# Designing a minibinder against a Nocardioides DUF2384 protein

The target was a DUF2384 domain-containing protein from Nocardioides, or possibly one domain of it. Its site combined tryptophan-rich helices, nonpolar strand residues and several loops.

Target sequence: MAEQVGPDFYDERSLAEVLGSAEEPLATADVKAMREGKDVLALPTADGHWVFPTWQVADGAILPGIPDVLAAFASAPVWSVGLWLTTSDERWGGRTPVEALGAGETAAVVEEAAATAARWA

Starting binder, 65 residues: SKVAEFIAQFTKDQQEAINRVRAKAGTDKEELIKLLLEEIAAMEPEKQLSHFLVFMRFMRVMFNQ

Here is the predicted structure of the unmutated complex.
């Protein structure tokens, strides 16, 4: 199932492993709480489980700004957030919003997410 | 072409969805995204994740190279 899409996703356990450490191990219940709190982008599978795009994780943490982007798109389908975050734009010099977040341009990305969500509403 | 070669690796349903969207939007990025989201919203839930992944890859081929 997950192999159909390759290494582009974590499941709950593998996300917990990537975000956790020996000092602060995470369980799948911690990932569930993050999903429910909108601290991470989660996409539903047809069989009622969740997958998490790998590109939102850097250096063992969710990129700063992801929660605020999710909040900006709160009334939109999660698919819209996923496509928006991964489509390059001249606004970011040809980079994607995710790449801009990774470069530390958090405030600008969050502001544009809010503007985009308003236009799509 | 590079886009045609790329989409040939996906299922017929996925190819048809991309081609419907391309026929209407051409290379207009915001229109492509809008129509891809409409395709996802209209399909059965069990197809949404796989189409989303294909659509994400398609947008990357169109704009990230």
């Amino acid at each position: 199932m997950a192999e159909q899409v390759g290494p582009d996703f974590y499941d709950e356990r593998s996300l917990a492993e990537v975000l956790g450490s020996a000092e602060e191990p995470l369980a799948t219940a911690d990932v569930k709480a993050m999903r429910e709190g909108k601290d991470v982008l989660a996409l539903p599978t047809a069989d009622g489980h969740w997958v998490f795009p790998t590109w939102q994780v850097a250096d063992g943490a969710i990129l700063p700004g992801i929660p605020d982007v999710l909040a900006a798109f709160a009334s939109a389908p999660v698919w819209s957030v996923g496509l928006w975050l991964t489509t390059s734009d001249e606004r970011w010099g040809g980079r994607t919003p995710v790449e801009a977040l990774g470069a530390g341009e958090t405030a600008a990305v969050v502001e544009e997410a809010a503007a985009t969500a308003a236009r799509w509403a | 072409s590079k886009v045609a070669e790329f989409i040939a690796q996906f299922t017929k349903d996925q190819q048809e969805a991309i081609n419907r969207v391309r026929a209407k939007a051409g290379t207009d990025k915001e229109e492509l995204i809008k129509l891809l989201l409409e395709e996802i919203a209209a399909m059965e839930p069990e197809k949404q994740l796989s189409h989303f992944l294909v659509f994400m890859r398609f947008m990357r081929v169109m704009f990230n190279q």

The binder faced this site with its third and fourth helices and its C-terminal tail. All structures were computer models, and all effects on binding were predicted from them, not measured. Each round made one or two changes to the template, meaning the best binder so far.

## The fourth helix and the nonpolar center

Round 1 changed glutamine 48 to leucine and methionine 56 to lysine. Gln48 had rested on the target's Trp79, and Met56 on its Trp55, Leu83 and Thr86. By the model's reckoning, this variant was a far weaker binder than the template. It had no reliable placement on the target. Burying a charge at position 56 was a plausible cause, although the two changes were not separated.

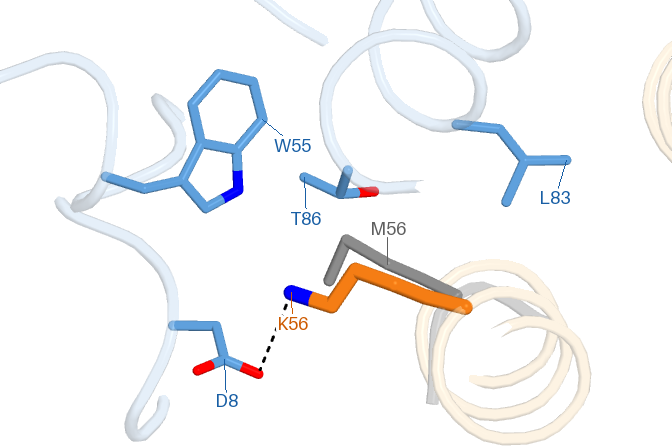
Methionine 56 to lysine, with the old side chain gray, the new one orange, and target residues Asp8, Trp55, Leu83 and Thr86 blue. These views use one predicted model apiece and draw its polar contacts as dashes; the text counts only contacts that most of the models share.

Round 2 changed phenylalanine 52 to leucine. The ring had sat among the target's Leu43, Trp79, Gly82 and Leu83. The predicted effect was unfavorable for binding. The bound arrangement became uncertain, perhaps because leucine's shape filled this pocket poorly.

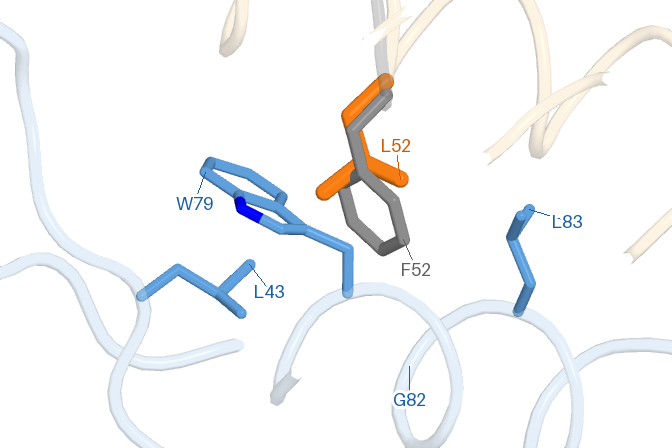
Phenylalanine 52 to leucine, among target residues Leu43, Trp79, Gly82 and Leu83.

Round 3 changed leucine 49 to glutamine, at a position touching the target's Leu43, Val51 and Trp79. What this did to computed binding was reduce it sharply. No dependable complex emerged. An amide probably found too little on this greasy patch to repay the loss of its surrounding water.

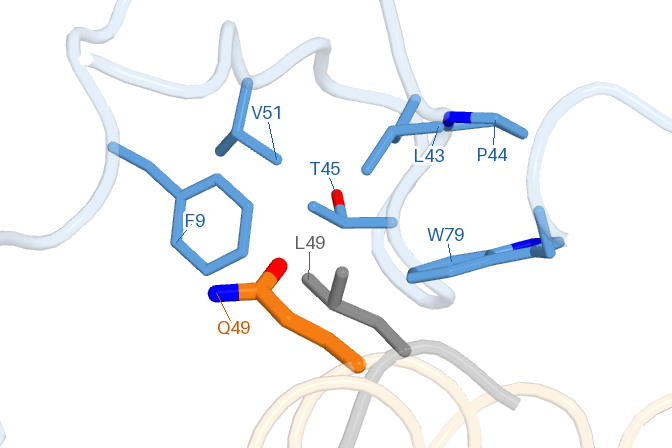
Leucine 49 to glutamine, near target residues Phe9, Leu43, Val51 and Trp79.

## Both helices around the target's Trp79 and Leu83

Round 4 changed isoleucine 33 to glycine and leucine 37 to isoleucine, both in the third helix. Ile33 had met the target's Leu83 and Trp120, and Leu37 its Trp79, Ser80 and Leu83. Modelled target engagement fell far below the template's. The variant could not be positioned with confidence. Glycine removed a nonpolar side chain and may have loosened the helix, but either change could have contributed.

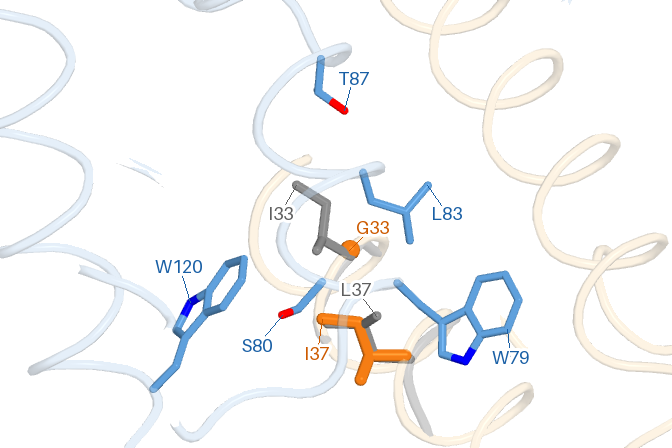
Isoleucine 33 to glycine and leucine 37 to isoleucine, overlaid on the template's pose beside target residues Trp79, Ser80, Leu83 and Trp120.

Round 5 changed leucine 49 to tryptophan and leucine 53 to tyrosine. Leu49 had lain against the target's Leu43, Val51 and Trp79, and Leu53 against its Val5 and Phe9. The model judged this a much weaker binder. It offered no trustworthy pose, and the two large rings may simply have lacked room.

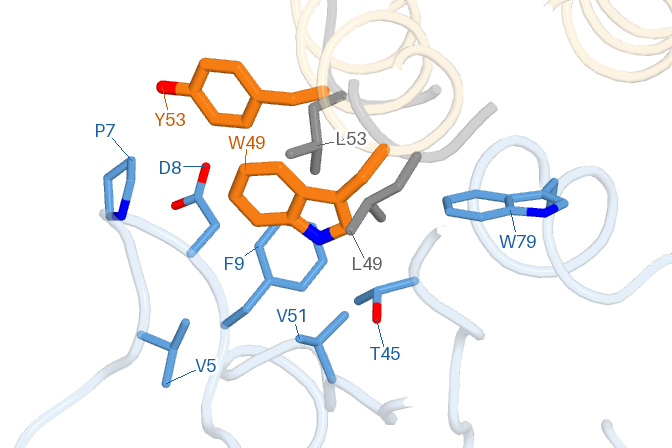
Leucine 49 to tryptophan and leucine 53 to tyrosine, with target residues Val5, Phe9, Val51 and Trp79.

Round 6 changed glutamate 46 to arginine and phenylalanine 52 to glutamine. Glu46 had only grazed the target's Ala46, whereas Phe52 had occupied its pocket of Leu43, Trp79, Gly82 and Leu83. The computed effect was strongly unfavorable. No clear binding mode remained, and a polar group in that nonpolar pocket seemed the likelier cause.

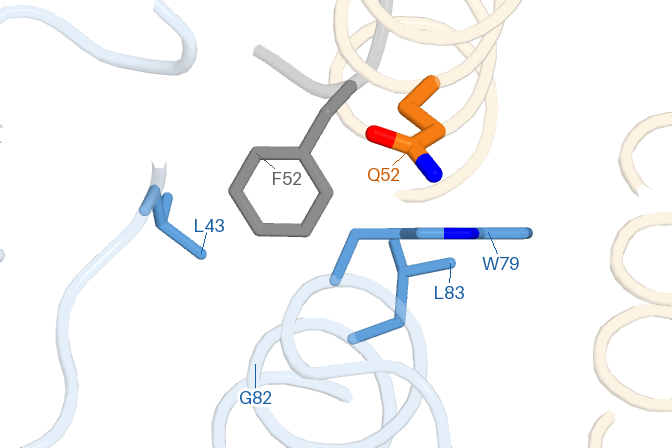
Phenylalanine 52 to glutamine, among target residues Leu43, Trp79, Gly82 and Leu83.

Round 7 changed methionine 56 to isoleucine. The methionine had reached the target's Trp55, Leu83 and Thr86. The change improved predicted binding, and the variant became the template. Ile56 packed only against the target's Thr86, and the binder's Met59 lost its contact with target Thr87. The contacts therefore did not explain the gain, though a less flexible side chain might have cost less to hold in place.

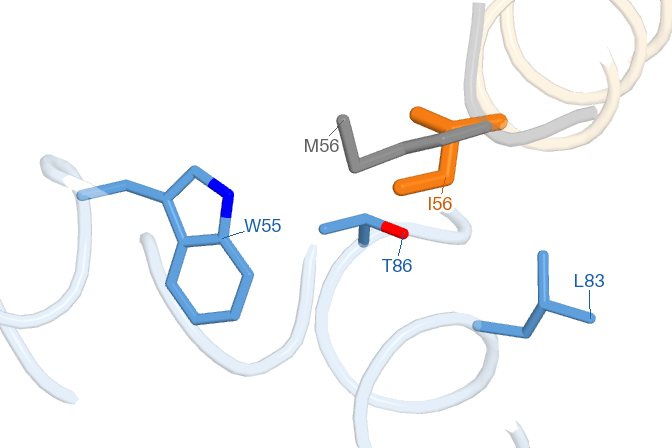
Methionine 56 to isoleucine, beside target residues Trp55, Leu83 and Thr86.

Round 8 changed isoleucine 33 to asparagine and asparagine 64 to threonine. Ile33 had contacted the target's Leu83, Thr87 and Trp120, while Asn64, in the tail, had hydrogen-bonded to its Ser88. Predicted engagement was greatly reduced. Asn33 merely brushed the target's Leu83 and Trp84, and Thr64 scarcely reached its Ser88, which also lost a hydrogen bond with the backbone of binder Phe63. Lost nonpolar packing at position 33 was a likely contributor.

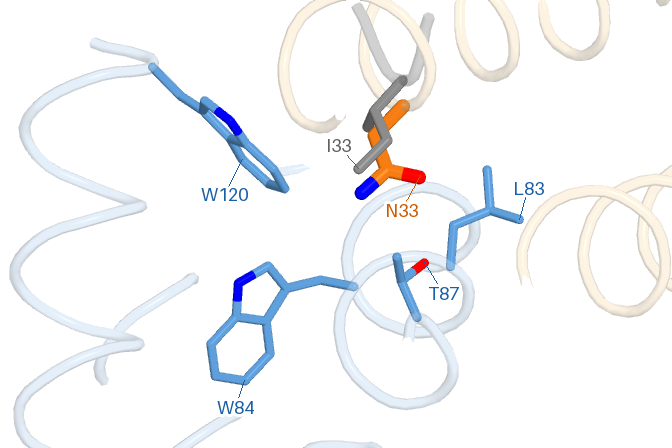
Isoleucine 33 to asparagine, near target residues Leu83, Trp84, Thr87 and Trp120.

Round 9 changed glutamate 46 to aspartate and phenylalanine 52 to tyrosine. Glu46 had lightly touched the target's Ala46, and Phe52 had pressed on its Leu43, Trp79, Gly82 and Leu83. The model rated the variant far weaker than the template. Both new residues kept those neighbors, and Tyr52 added a hydrogen bond to the backbone of target Gly82. However, binder Ile56 left target Thr86, and binder Asn64 lost a hydrogen bond to target Ser88. Burying the hydroxyl may have cost more than its bond returned.

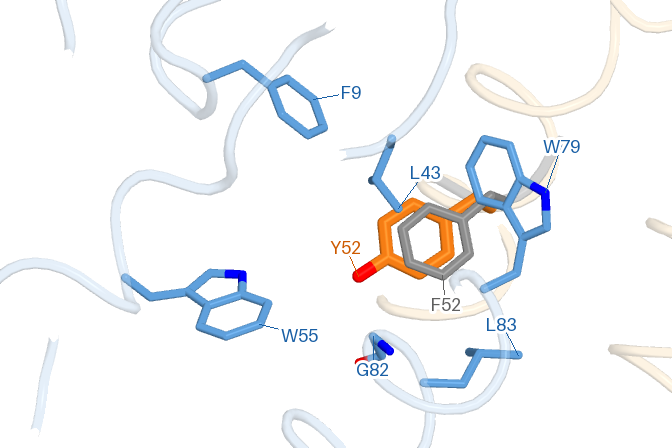
Phenylalanine 52 to tyrosine, with target residues Leu43, Trp79, Gly82 and Leu83.

Round 10 changed leucine 49 to valine. In this template, Leu49 had touched the target's Phe9, Leu43, Val51 and Trp79. The expected effect on binding was highly unfavorable. The model settled on no convincing complex, suggesting that valine, although nonpolar, was too short to span the patch.

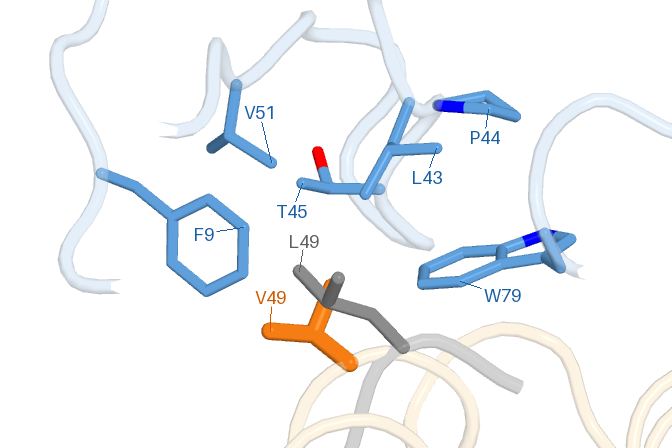
Leucine 49 to valine, near target residues Phe9, Leu43, Val51 and Trp79.

## The third helix along the target's Trp79 and Ser80

Round 11 changed leucine 36 to methionine and leucine 37 to serine. Leu36 had skimmed the target's Leu83, and Leu37 had leaned on its Trp79, Ser80 and Leu83. Together the changes greatly improved computed binding, and both entered the template. Met36 remained marginal, while Ser37 stayed against target Trp79 and Ser80 and hydrogen-bonded to the latter. Binder Ile33 traded target Thr87 for Ser80 and Trp84, and binder Glu30 gained a hydrogen bond to target Trp120. A smaller residue at 37 may have let the helix settle closer, though neither change was tested alone.

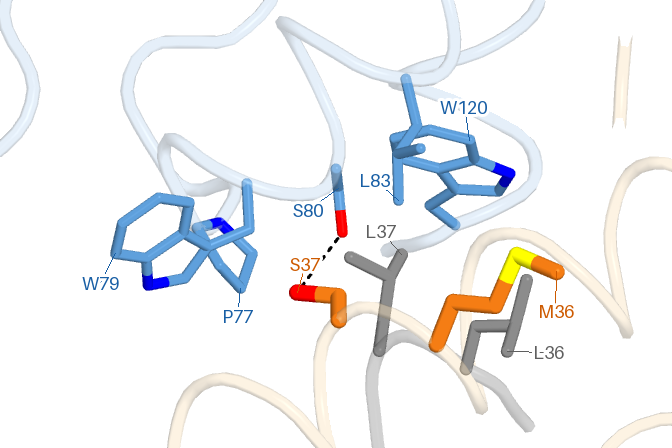
Leucine 36 to methionine and leucine 37 to serine, with target residues Trp79, Ser80, Leu83 and Trp120.

Round 12 changed isoleucine 40 to arginine and, in the fourth helix, phenylalanine 55 to tyrosine. Ile40 had rested on the target's Trp79, and Phe55 had just reached its Leu83. Modelled engagement dropped steeply. No reliable pose was found. Both changes brought polar groups toward nonpolar surface, which may have made burial costly.

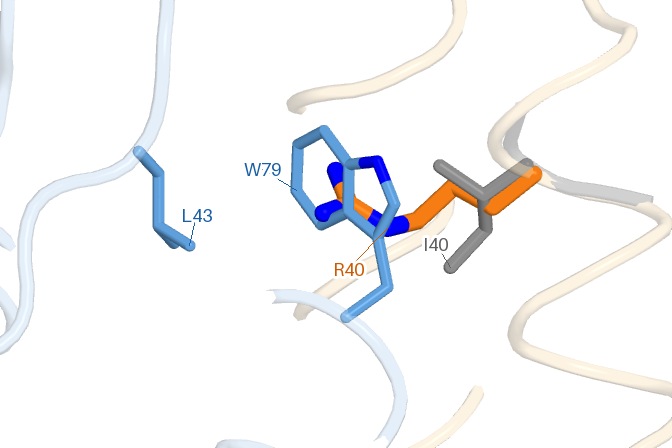
Isoleucine 40 to arginine, overlaid on the template's pose near target residues Leu43 and Trp79.

Round 13 changed phenylalanine 10 to glutamine and serine 37 to glycine. Phe10, in a loop, had made no lasting target contact, while Ser37 had touched the target's Trp79 and hydrogen-bonded to its Ser80. By the model's estimate this was a stronger binder, and both changes were carried forward. Gly37 lay lightly over the target's Pro77, Trp79, Ser80 and Leu83. Binder Glu30 exchanged its hydrogen bond to target Trp120 for packing against Thr116, Arg119 and Trp120, while binder Ile33 and Ile56 drew away from target Ser80 and Thr86, respectively. Small size at 37 possibly mattered more than the hydroxyl, but Gln10 could also have contributed.

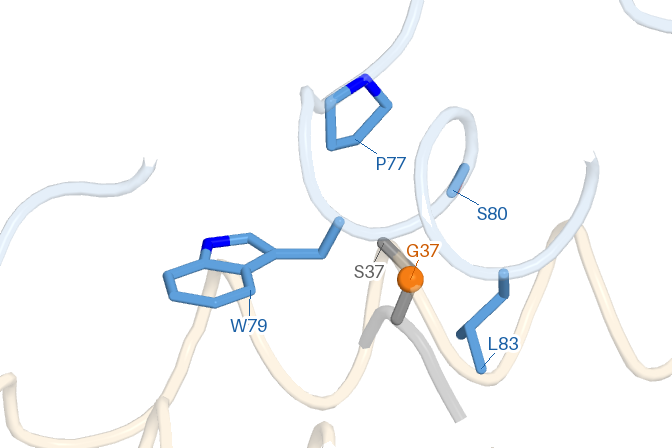
Serine 37 to glycine, facing target residues Pro77, Trp79, Ser80 and Leu83.

## The rim of the interface

Round 14 changed lysine 34 to valine in the third helix. Lys34 had lain along the target's Trp120 and hydrogen-bonded to that residue's backbone, while its own backbone bonded to target Ser80. The predicted effect was about neutral, so the template stayed. Val34 kept the packing and the Ser80 bond, which suggested that the lysine's bond to Trp120 was dispensable. Nearby, binder Ile33 gained contact with target Ser80 as binder Glu30 lost packing.

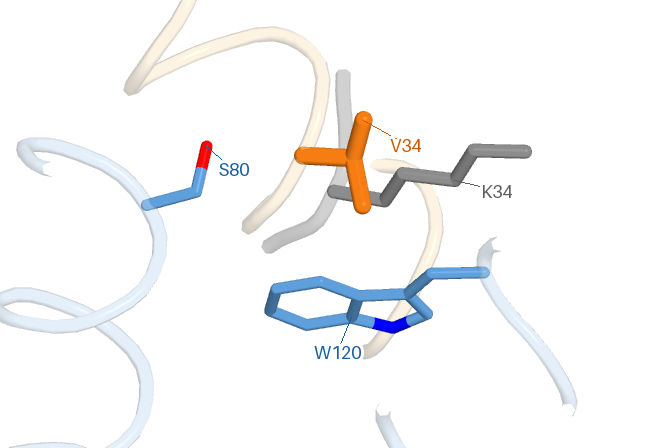
Lysine 34 to valine, beside target residues Ser80 and Trp120.

Round 15 changed asparagine 64 to threonine alone. Asn64 had hydrogen-bonded to the target's Ser88. This did essentially nothing to computed binding and was not retained. Thr64 only grazed Ser88, while binder Glu46 gained contact with target Ala46. The tail's bond seemed to matter little, which pointed to position 33 as the main liability in round 8.

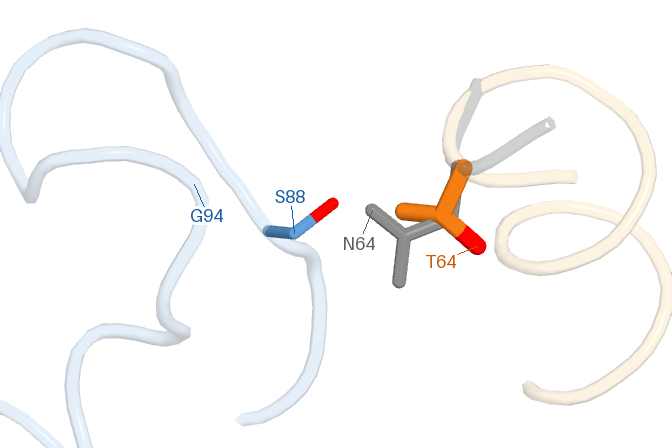
Asparagine 64 to threonine, near target residues Ser88 and Gly94.

Round 16 changed isoleucine 40 to methionine and alanine 41 to tyrosine. These third-helix residues had touched the target's Trp79 and Pro77, respectively. Predicted engagement was reduced relative to the template. Each new side chain kept its predecessor's partner, so the contacts left the decline unexplained.

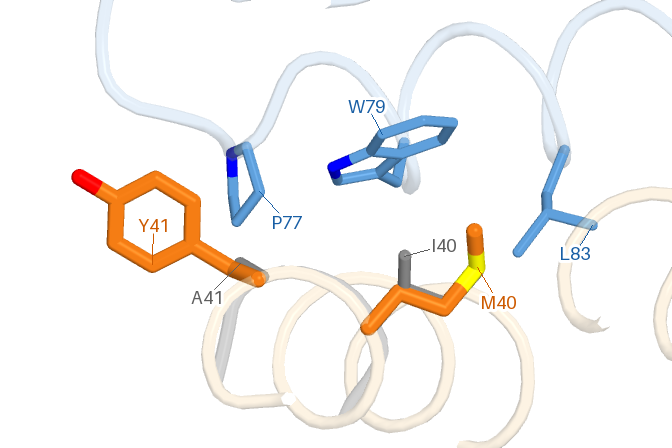
Isoleucine 40 to methionine and alanine 41 to tyrosine, with target residues Pro77, Trp79 and Leu83.

## The target's Asp89 loop and the central surface

Round 17 changed lysine 29 to arginine and phenylalanine 52 to isoleucine. Lys29, in the third helix, had touched the target's Thr87, hydrogen-bonded to its Ser88 backbone and formed a salt bridge with its Asp89. Phe52 had filled the pocket beside target Gly82. The model reckoned the variant about as good a binder as the template, which was kept. Arg29 preserved the salt bridge and added a bond to the backbone of target Thr87, while Ile52 held target Leu43, Trp79 and Leu83 but not Gly82. Isoleucine may have fitted better than leucine had in an earlier template, or arginine may have offset a loss.

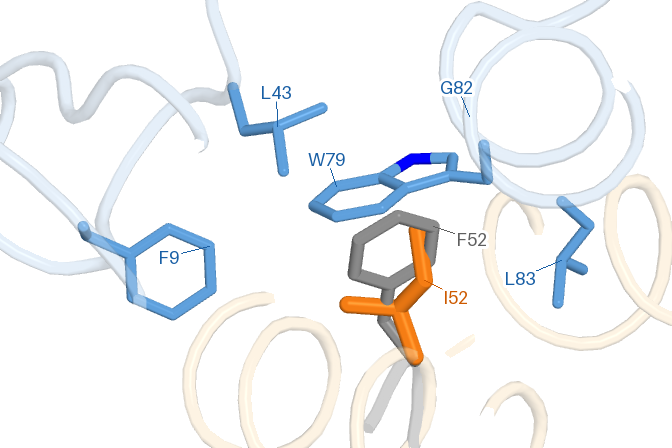
Phenylalanine 52 to isoleucine, among target residues Leu43, Trp79, Gly82 and Leu83.

Round 18 changed lysine 29 to histidine and glycine 37 to tyrosine. Lys29 had engaged the target's Thr87, Ser88 and Asp89, and Gly37 had skimmed the surface around its Ser80. The computed effect was unfavorable for binding. His29 kept the Thr87 and Ser88 contacts but lacked the salt bridge. Tyr37 lay against target Pro77 and Trp79, and binder Glu30 lost packing with target Thr116, Arg119 and Trp120. The missing charge, the added bulk or both could have been responsible.

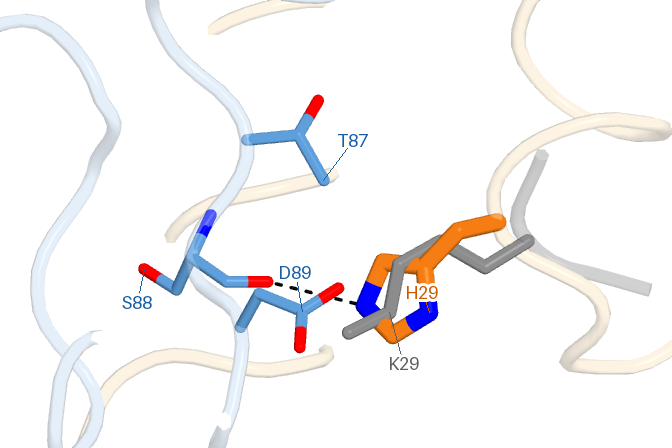
Lysine 29 to histidine, beside target residues Thr87, Ser88 and Asp89.

Round 19 changed lysine 29 to leucine and leucine 49 to tyrosine. Lys29 had held the same target loop, and Leu49 had nestled among the target's Phe9, Leu43, Val51 and Trp79. The pair reduced predicted binding. Leu29 touched only target Thr87, with no polar bonds, and Tyr49 kept target Phe9 and Val51 but lost Leu43 and Trp79. Either loss might have accounted for the result.

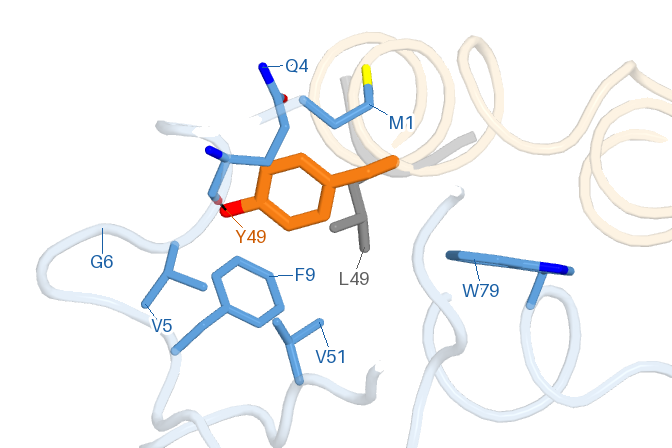
Leucine 49 to tyrosine, near target residues Val5, Phe9, Val51 and Trp79.

## The whole interface

The best design was the template from round 13, predicted to bind far better than the start. It carried phenylalanine 10 to glutamine, leucine 36 to methionine, leucine 37 to glycine (by way of serine) and methionine 56 to isoleucine.

Final binder: SKVAEFIAQQTKDQQEAINRVRAKAGTDKEELIKLMGEEIAAMEPEKQLSHFLVFIRFMRVMFNQ

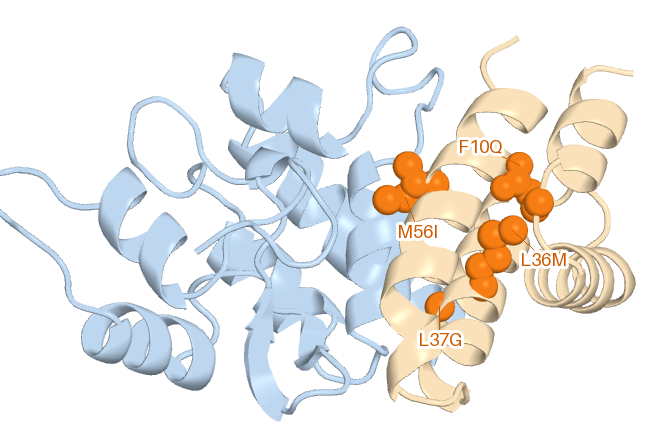
The final complex, with the target pale blue, the binder pale orange and the side chains that differ from the start as orange spheres.

The predictions favored a closely fitted nonpolar center around the target's Trp79 and Leu83. Binder position 49 did best with leucine, and every variant with a shorter, polar or aromatic residue there fell behind. Position 52 suited phenylalanine, with isoleucine tolerated alongside Arg29. The leading designs also kept Ile33 against the target's Leu83 and Trp120, kept Ile40 against its Trp79, and had isoleucine at 56. Position 37, facing target Ser80, appeared to call for glycine or serine, although it was always changed together with another residue.

At the rim, the predictions were consistent with a preference for lysine or arginine at binder position 29, opposite target Asp89. Binder Glu30 paired with target Arg119 but was never varied, while binder positions 34 and 64 each tolerated a substitution. What the predictions argued against was placing charges or polar groups in the nonpolar pockets, or adding large rings at positions 37 and 49.